The target is a DUF4440 domain-containing protein from the human hookworm Necator americanus. Its site consists mostly of β-strands, with a few adjoining loops, and mixes aromatic and aliphatic side chains with polar and charged ones.

Target sequence: MYFFGSFPGSVKSARYGPSRLIVGCSCACTVNNNDLCGDHDGAMIHGETTTAHHNIVMCSEEEAKSIIKPIFEKYCTAVDNQQWDEIAQFYDLNTVVVQTGKKCIYGREAVKKEFLEFEMLMGKTTIEVSGETYKMTPGFIFLNADYETNTEKMGVVRGNLLQIWKKSDNTYVIYHEEFSVE

The starting binder is a two-helix minibinder of 63 residues: EKTRKARRIIEFLRDMAERFVRAYKLLVEQGASEEEIIDFIYNHLEFFLELIKEAKEELEEEQ

In silico complex, binder last:
Amino acid sequence: MYFFGSFPGSVKSARYGPSRLIVGCSCACTVNNNDLCGDHDGAMIHGETTTAHHNIVMCSEEEAKSIIKPIFEKYCTAVDNQQWDEIAQFYDLNTVVVQTGKKCIYGREAVKKEFLEFEMLMGKTTIEVSGETYKMTPGFIFLNADYETNTEKMGVVRGNLLQIWKKSDNTYVIYHEEFSVE
Amino acid sequence: EKTRKARRIIEFLRDMAERFVRAYKLLVEQGASEEEIIDFIYNHLEFFLELIKEAKEELEEEQ
């Protein structure tokens, strides 16, 4: 998802948030995982020890990362090849993208339009994502991160990102995204 | 430990609820259609209910 800056007046010209976060064009897809959680400890199955509790959290986060990272890699490939119809399919039909306190973009088609316009306005961009944390529930994966996007035409944009991925068939789609601009 | 976990869960649920209220207000201000607003509310209520069920289960496991 790709939203940056508060550019007033973009809304009427179909440019809600001309700045966009291009997650994983080159950065997020190549981020190495520093920790892996292996087999479950028997104590974790019972959930009765503090140590087991900490291990469960780490395993859940690593599981969430292992699920989302391959999906991000496919997303980045689609972006690099300018496959706009394929990019749109990473979003839920009723997806919501929010720039905190500024605007809300509702629906897959609106998000696709914003992405196309973002690329034309900003030129080449590179994004760095850092401080990723993951949380997982049976039907959702939550990604929190900081982002920094270098744009050809608009300088550097920084902020926070929340993405809520919803389980759909055998994959995940972006159900809700919210970002802020520093 | 148990009190700290409960506090973190409550803060997470509150943060999610605040985000959804802010998104709702933006949609209304932007003139979203009644159908879009109802769909948004429906989808996010389902999502929030699932989060609340998970939170209750996590707190009960510490009992």

Every structure here is modeled, and every effect on binding is a prediction drawn from those models, not a measurement. Each design is made from, and compared with, the best design so far, called the parent.

## Design 1: F40D and E62D

Both edits lie in helix 2, where F40 packs against target V96 and E62 has no lasting contact. For this variant, the interface is predicted to be weaker, and the parent stays. No reliable pose emerges. A plausible cause is the replacement of an aromatic ring by a carboxylate beside a nonpolar valine, although the edits are not tested separately.

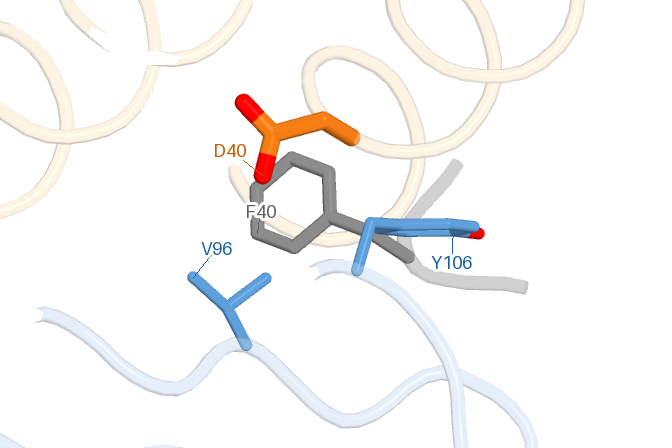
Binder edit F40D near target V96 and Y106, with the old side chain in gray, the new one in orange and target residues in blue. Here and below, any dashes link polar atoms that lie close in one sampled model; the description keeps to bonds found in a majority of the models.

## Design 2: E1R and N43H

E1, at the binder's N-terminus, has no steady partner, while N43 in helix 2 hydrogen-bonds through its backbone to target Y175. With E1R and N43H in place, the binder is predicted to match the parent, which is retained. In a shifted pose, H43 keeps that bond, packs against target N94 and Y175, and bonds to the N94 backbone. Binder H44 loses its packing on Y175, perhaps offsetting these gains.

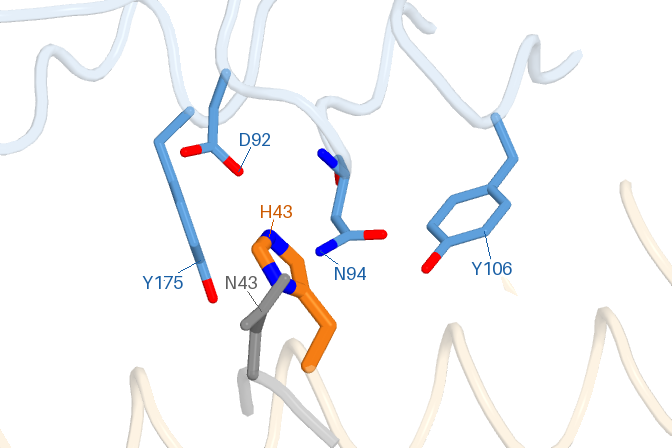
Binder edit N43H with target D92, N94, Y106 and Y175.

## Design 3: Q30V and L51M

Q30 in helix 1 hydrogen-bonds to the backbone of target C104, and L51 in helix 2 grazes target T137 and F142. After both edits, the binder is expected to bind far more loosely, and neither is kept. Its placement is uncertain. Valine cannot supply glutamine's side-chain hydrogen bond and suits a helix less well, but L51M may also contribute.

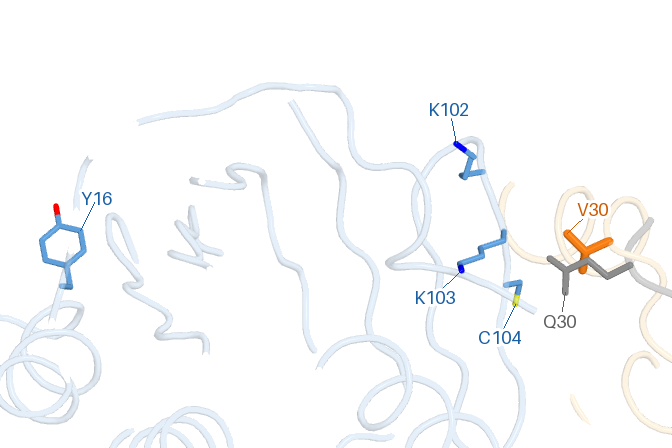
Binder edit Q30V with target Y16, K102, K103 and C104.

## Design 4: E1V

Valine replaces the binder's terminal glutamate, which makes no stable contact. The E1V variant is predicted to bind about as well as the parent and is not adopted. V1 also stays free, although the pose moves and binder M16 meets target I164. Position 1 appears indifferent to charge.

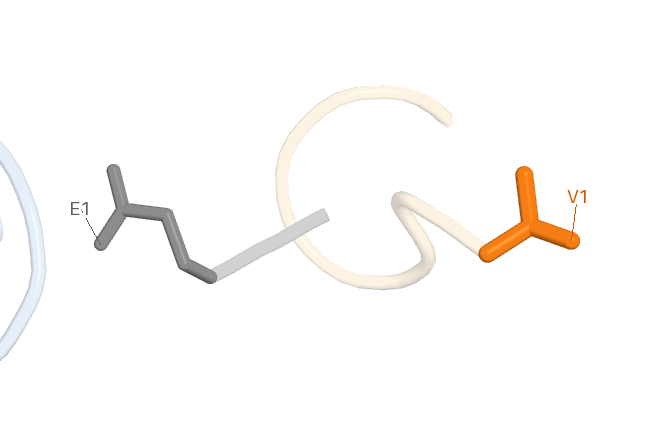
Binder edit E1V, with the old binder overlaid on the new pose and no target residue near enough to draw.

## Design 5: K2I and H44Q

K2, in the N-terminal loop, has no regular contact. H44 in helix 2 packs against target V96 and Y175, hydrogen-bonds to target H176, and bonds through its backbone to Y175. For this variant, the modeled interface binds better, and it becomes the parent.

I2 remains free, and Q44 only brushes the target. As the pose adjusts, binder M16 reaches target I164, and binder D39 and N43 hydrogen-bond to target Y106 and N94, respectively, while binder F47 leaves target F142. Exchanging a rigid ring for a flexible amide may let the neighbors settle better, though the gain belongs to the pair of edits.

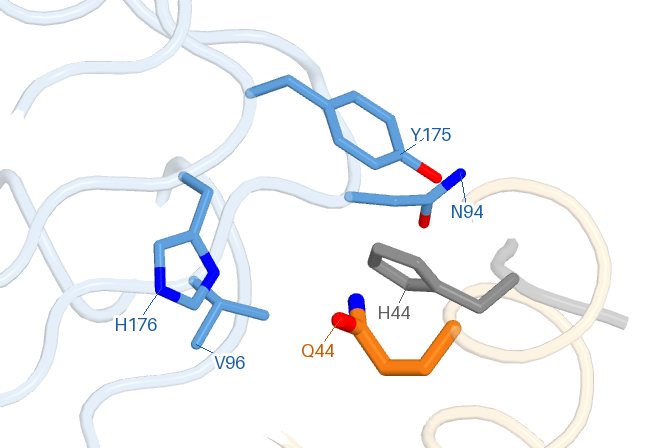
Binder edit H44Q with target N94, V96, Y175 and H176.

## Design 6: F40T and F47D

In helix 2, F40 rests on target V96 and Y106, and F47 on target F140, I164 and Y175. With F40T and F47D in place, the binder is predicted to fall far short of the parent and is set aside. T40 retains only Y106. D47 still touches Y175 and forms a salt bridge with target K166, but lies near the like charge of target D92. The ion pair probably cannot repay the lost nonpolar burial.

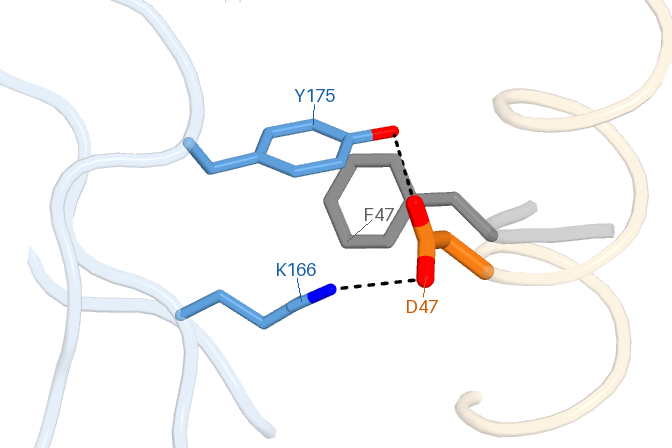
Binder edit F47D with target K166 and Y175, the old binder overlaid on the new pose.

## Design 7: K5R and N43S

K5 in helix 1 has no steady partner. Binder N43 now packs against target N94 and hydrogen-bonds to it and to target Y106, besides its backbone bond to target Y175. After these edits, the binder is expected to bind more loosely, so the parent stands. R5 stays free. S43 gains a side-chain bond to Y175 but lacks those to N94 and Y106, and binder E36 and D39 also lose Y106. Serine may be too short to sustain this network.

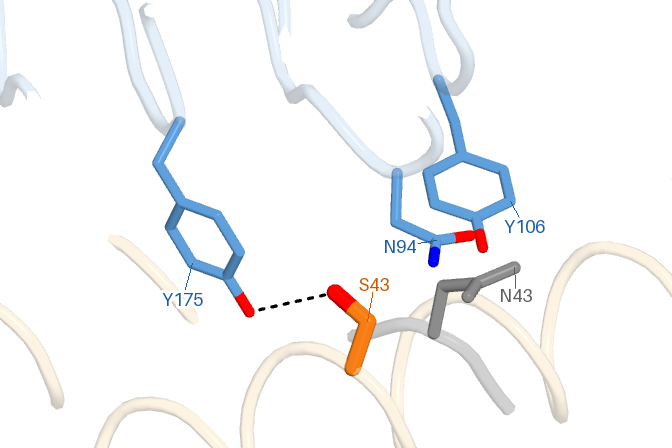
Binder edit N43S with target N94, Y106 and Y175.

## Design 8: E36D and F40W

E36 and F40, a turn apart in helix 2, both lie against target Y106, and F40 also meets target V96. The variant is predicted to bind far less avidly than the parent and is dropped. D36 and W40 keep the same partners, but the pose changes: binder D39 and N43 lose their hydrogen bonds to Y106, and binder L51 leaves target F140. The larger ring, the shorter acid or both may disturb the fit around the tyrosine.

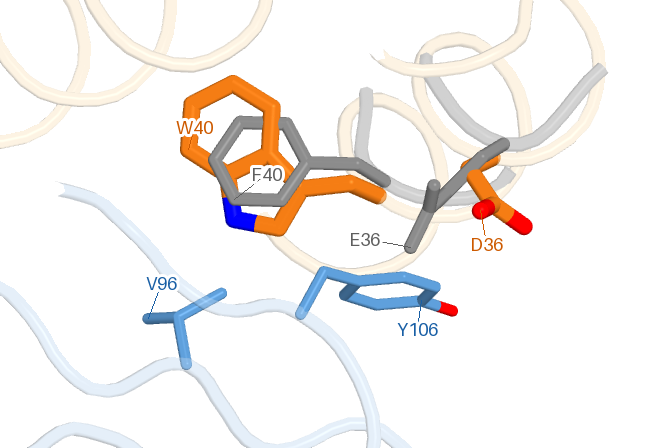
Binder edits F40W and E36D with target V96 and Y106, the old binder overlaid on the new pose.

## Design 9: R8M and E54W

R8 in helix 1 makes no lasting contact. E54 in helix 2 packs against target P138 and F140 and hydrogen-bonds to target T137 and the G139 backbone. For this variant, the interface is computed to bind better, and both edits carry forward.

M8 is unengaged, whereas W54 lies against target K135, T137 and P138. In the adjusted pose, binder F12 also reaches K135, and binder M16 moves from target I164 to F142. A broad indole over proline and the lysine's hydrocarbon stem plausibly outweighs the lost hydrogen bonds, though R8M may share the credit.

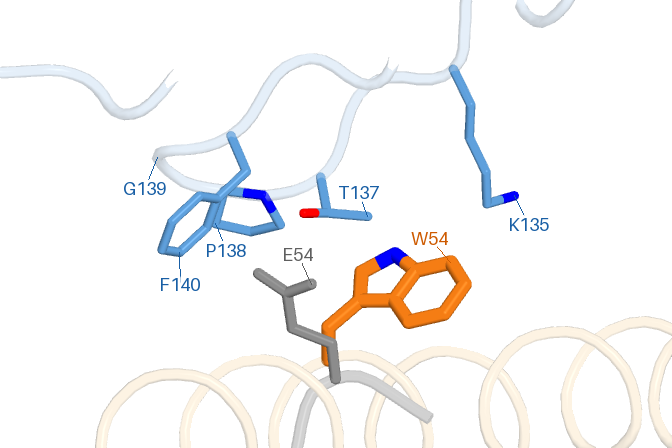
Binder edit E54W with target K135, T137, P138, G139 and F140.

## Design 10: I41L and F47D

In helix 2, I41 has no stable contact, while F47 sits among target F140, F142, I164 and Y175. With both edits in place, the binder is predicted to underperform the parent by a wide margin and is discarded. It adopts a different pose, with L41 free and D47 touching Y175 and pairing with target K166. Both designs carrying F47D fare badly, suggesting that this hydrophobic patch is poorly served by a small anion.

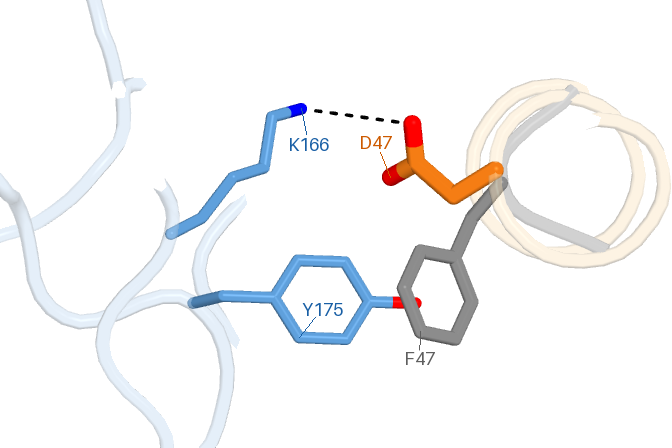
Binder edit F47D beside target K166 and Y175, the old binder overlaid on the new pose.

## Design 11: R19L and A23M

In helix 1, R19 lies along target L162 and E178 and forms a salt bridge with the latter, while A23 skims target V96, V98 and C104. After these edits, the binder is expected to bind much more loosely, and the parent is kept. L19 touches E178 but cannot balance its charge. M23 packs against target V96, V98 and H176, yet binder D39 loses target Y106. The missing salt bridge, crowding by methionine or both could be responsible.

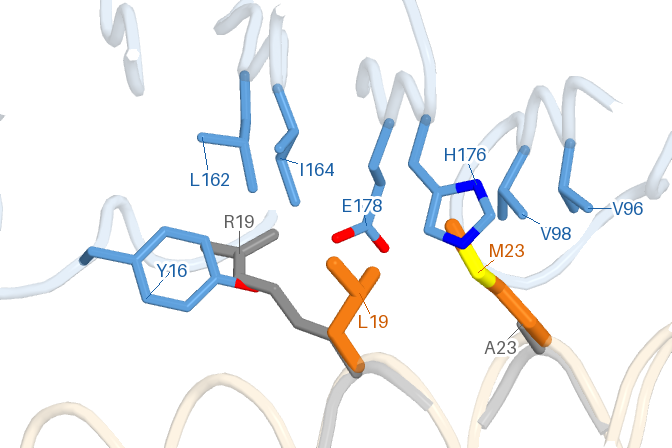
Binder edits A23M and R19L with target Y16, V96, V98, L162, I164, H176 and E178, the old binder overlaid on the new pose.

## Design 12: A55Y

A55 follows W54 in helix 2 and has no steady contact with the target. The A55Y variant is predicted to bind far less avidly than the parent and is rejected. Y55 finds no partner either, while binder F12 and W54 lose target K135, and binder M16 loses target F142. The effect seems indirect, perhaps because the bulky ring alters how the helices sit together.

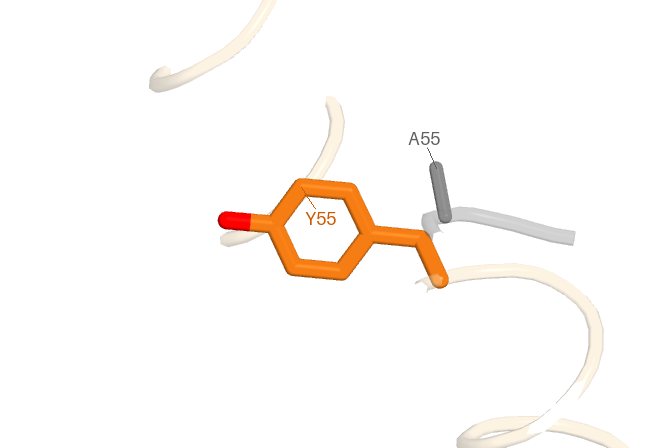
Binder edit A55Y, with no target residue near enough to draw.

## Design 13: F12G

F12 in helix 1 packs against target K135 and F142. For the F12G variant, the modeled interface binds far worse, and the parent stays. The binder shifts, and G12 makes a main-chain hydrogen bond to the backbone of target V23. Binder M16 loses F142, and binder R22 loses its salt bridge to target E178. Glycine removes the ring's packing surface and probably also loosens the helix.

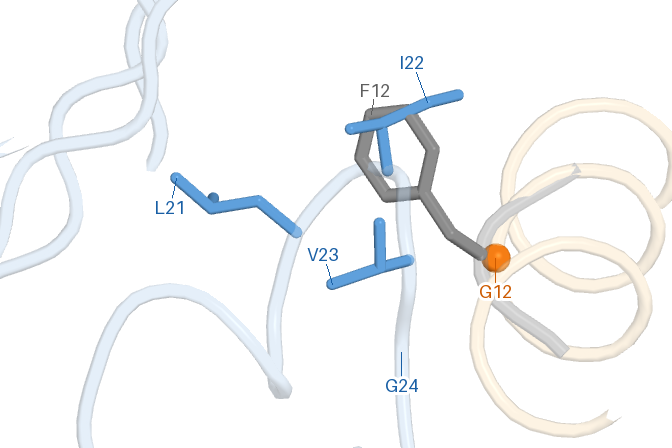
Binder edit F12G with target L21, I22, V23 and G24, the old binder overlaid on the new pose.

## Design 14: L27G

L27 in helix 1 covers target C104 and Y106. With L27G in place, the binder is predicted to underperform the parent, so leucine is retained. G27 hardly reaches either residue, and binder D39 loses Y106. New packing by binder F20, Q30 and A32 apparently cannot make up for the missing leucine and glycine's low helix propensity.

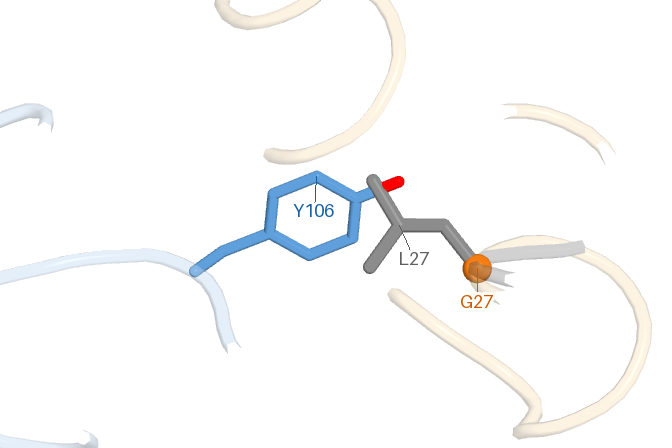
Binder edit L27G with target Y106, the old binder overlaid on the new pose.

## Design 15: L27A and L51M

Binder L27 contacts target C104 and Y106, and binder L51 now rests on target F142. After L27A and L51M, the binder is expected to bind far more loosely, and neither edit survives. A27 only grazes C104, M51 lies against target T137 and F140 instead of F142, and binder W54 loses target K135. Since alanine favors helices, the result hints that size matters at position 27, although L51M could account for much of the loss.

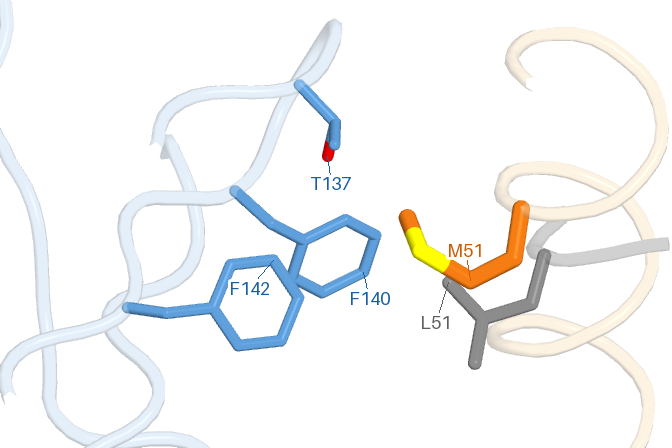
Binder edit L51M with target T137, F140 and F142.

## Design 16: F20L

F20 in helix 1 has no persistent contact with the target. The F20L variant is predicted to bind more avidly than the parent and takes its place. L20 lightly touches target H176, binder Q30 gains packing on target C104, and binder Q44 loses a hydrogen bond to target Y175. These small changes do not clearly explain the gain; leucine may simply fit better within the binder.

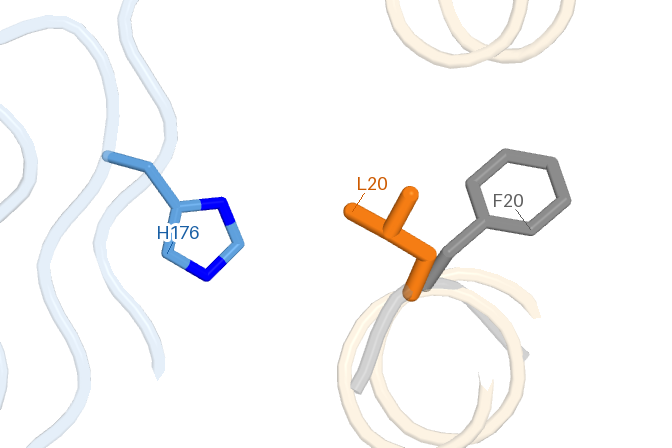
Binder edit F20L with target H176.

## Design 17: A55Y

Tyrosine again replaces the noncontacting A55, now in the parent carrying L20. For this variant, the interface is computed to bind far worse, and alanine stays. Y55 makes no steady contact, but binder F12 again loses target K135 and binder M16 loses target F142. The salt bridge from binder R22 to target E178 also breaks. The repetition supports an indirect cost of bulk here.

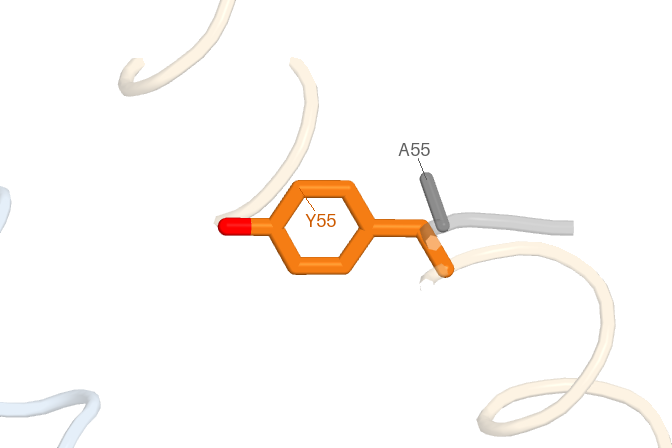
Binder edit A55Y, with the old binder overlaid on the new pose and no target residue near enough to draw.

## Design 18: K5E and W54M

Binder K5 has no regular partner, while W54 spans target K135, T137 and P138. With K5E and W54M in place, the binder is predicted to trail far behind the parent, which is kept. E5 is free, and M54 meets target P138 and F140 but not K135 or T137. Binder F12, M16 and R22 also lose contacts. A flexible thioether probably substitutes poorly for the flat indole, though the charge reversal may contribute.

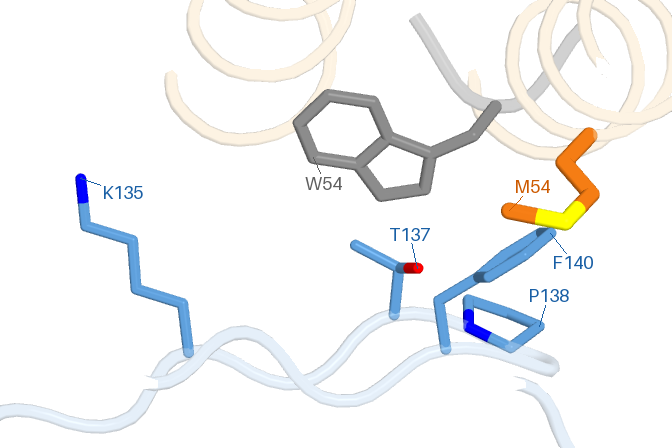
Binder edit W54M with target K135, T137, P138 and F140.

## What the predictions favor

The best design overall is design 16, which carries K2I, R8M, F20L, H44Q and E54W. It is predicted to bind far better than the start, with a confidently modeled interface.

Final sequence: EITRKARMIIEFLRDMAERLVRAYKLLVEQGASEEEIIDFIYNQLEFFLELIKWAKEELEEEQ

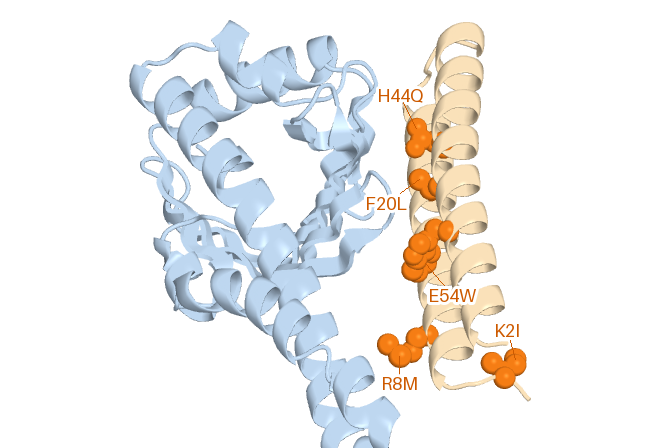
The final complex, with the target in pale blue, the binder in pale orange and side chains that differ from the start as orange spheres.

On binder helix 1, the predictions favor an aromatic ring at position 12 against target K135 and F142, and a leucine-sized nonpolar group at 27 against target C104. The best model supports these with packing by binder M16 and L26, a hydrogen bond from Q30 to the target's C104 backbone, and positive charges at 19 and 22 opposite target E178.

On helix 2, they favor phenylalanine at 40 against target V96 and Y106, and at 47 against target F140, F142, I164 and Y175. Leucine at 51 suits target F142, and tryptophan at 54 suits target K135, T137 and P138. Polar side chains at 39 and 43 supply hydrogen bonds to target Y106. These preferences rest on paired edits and modeled contacts, as does that for glutamine at 44, whereas the benefit of leucine at 20 in helix 1 is seen in isolation.

The predictions argue against aspartate at binder positions 40 and 47, glycine at 12 or 27, and a bulky ring at 55. Added size helps only in some places, and the favored designs pair nonpolar packing with intact polar contacts to target Y106 and E178.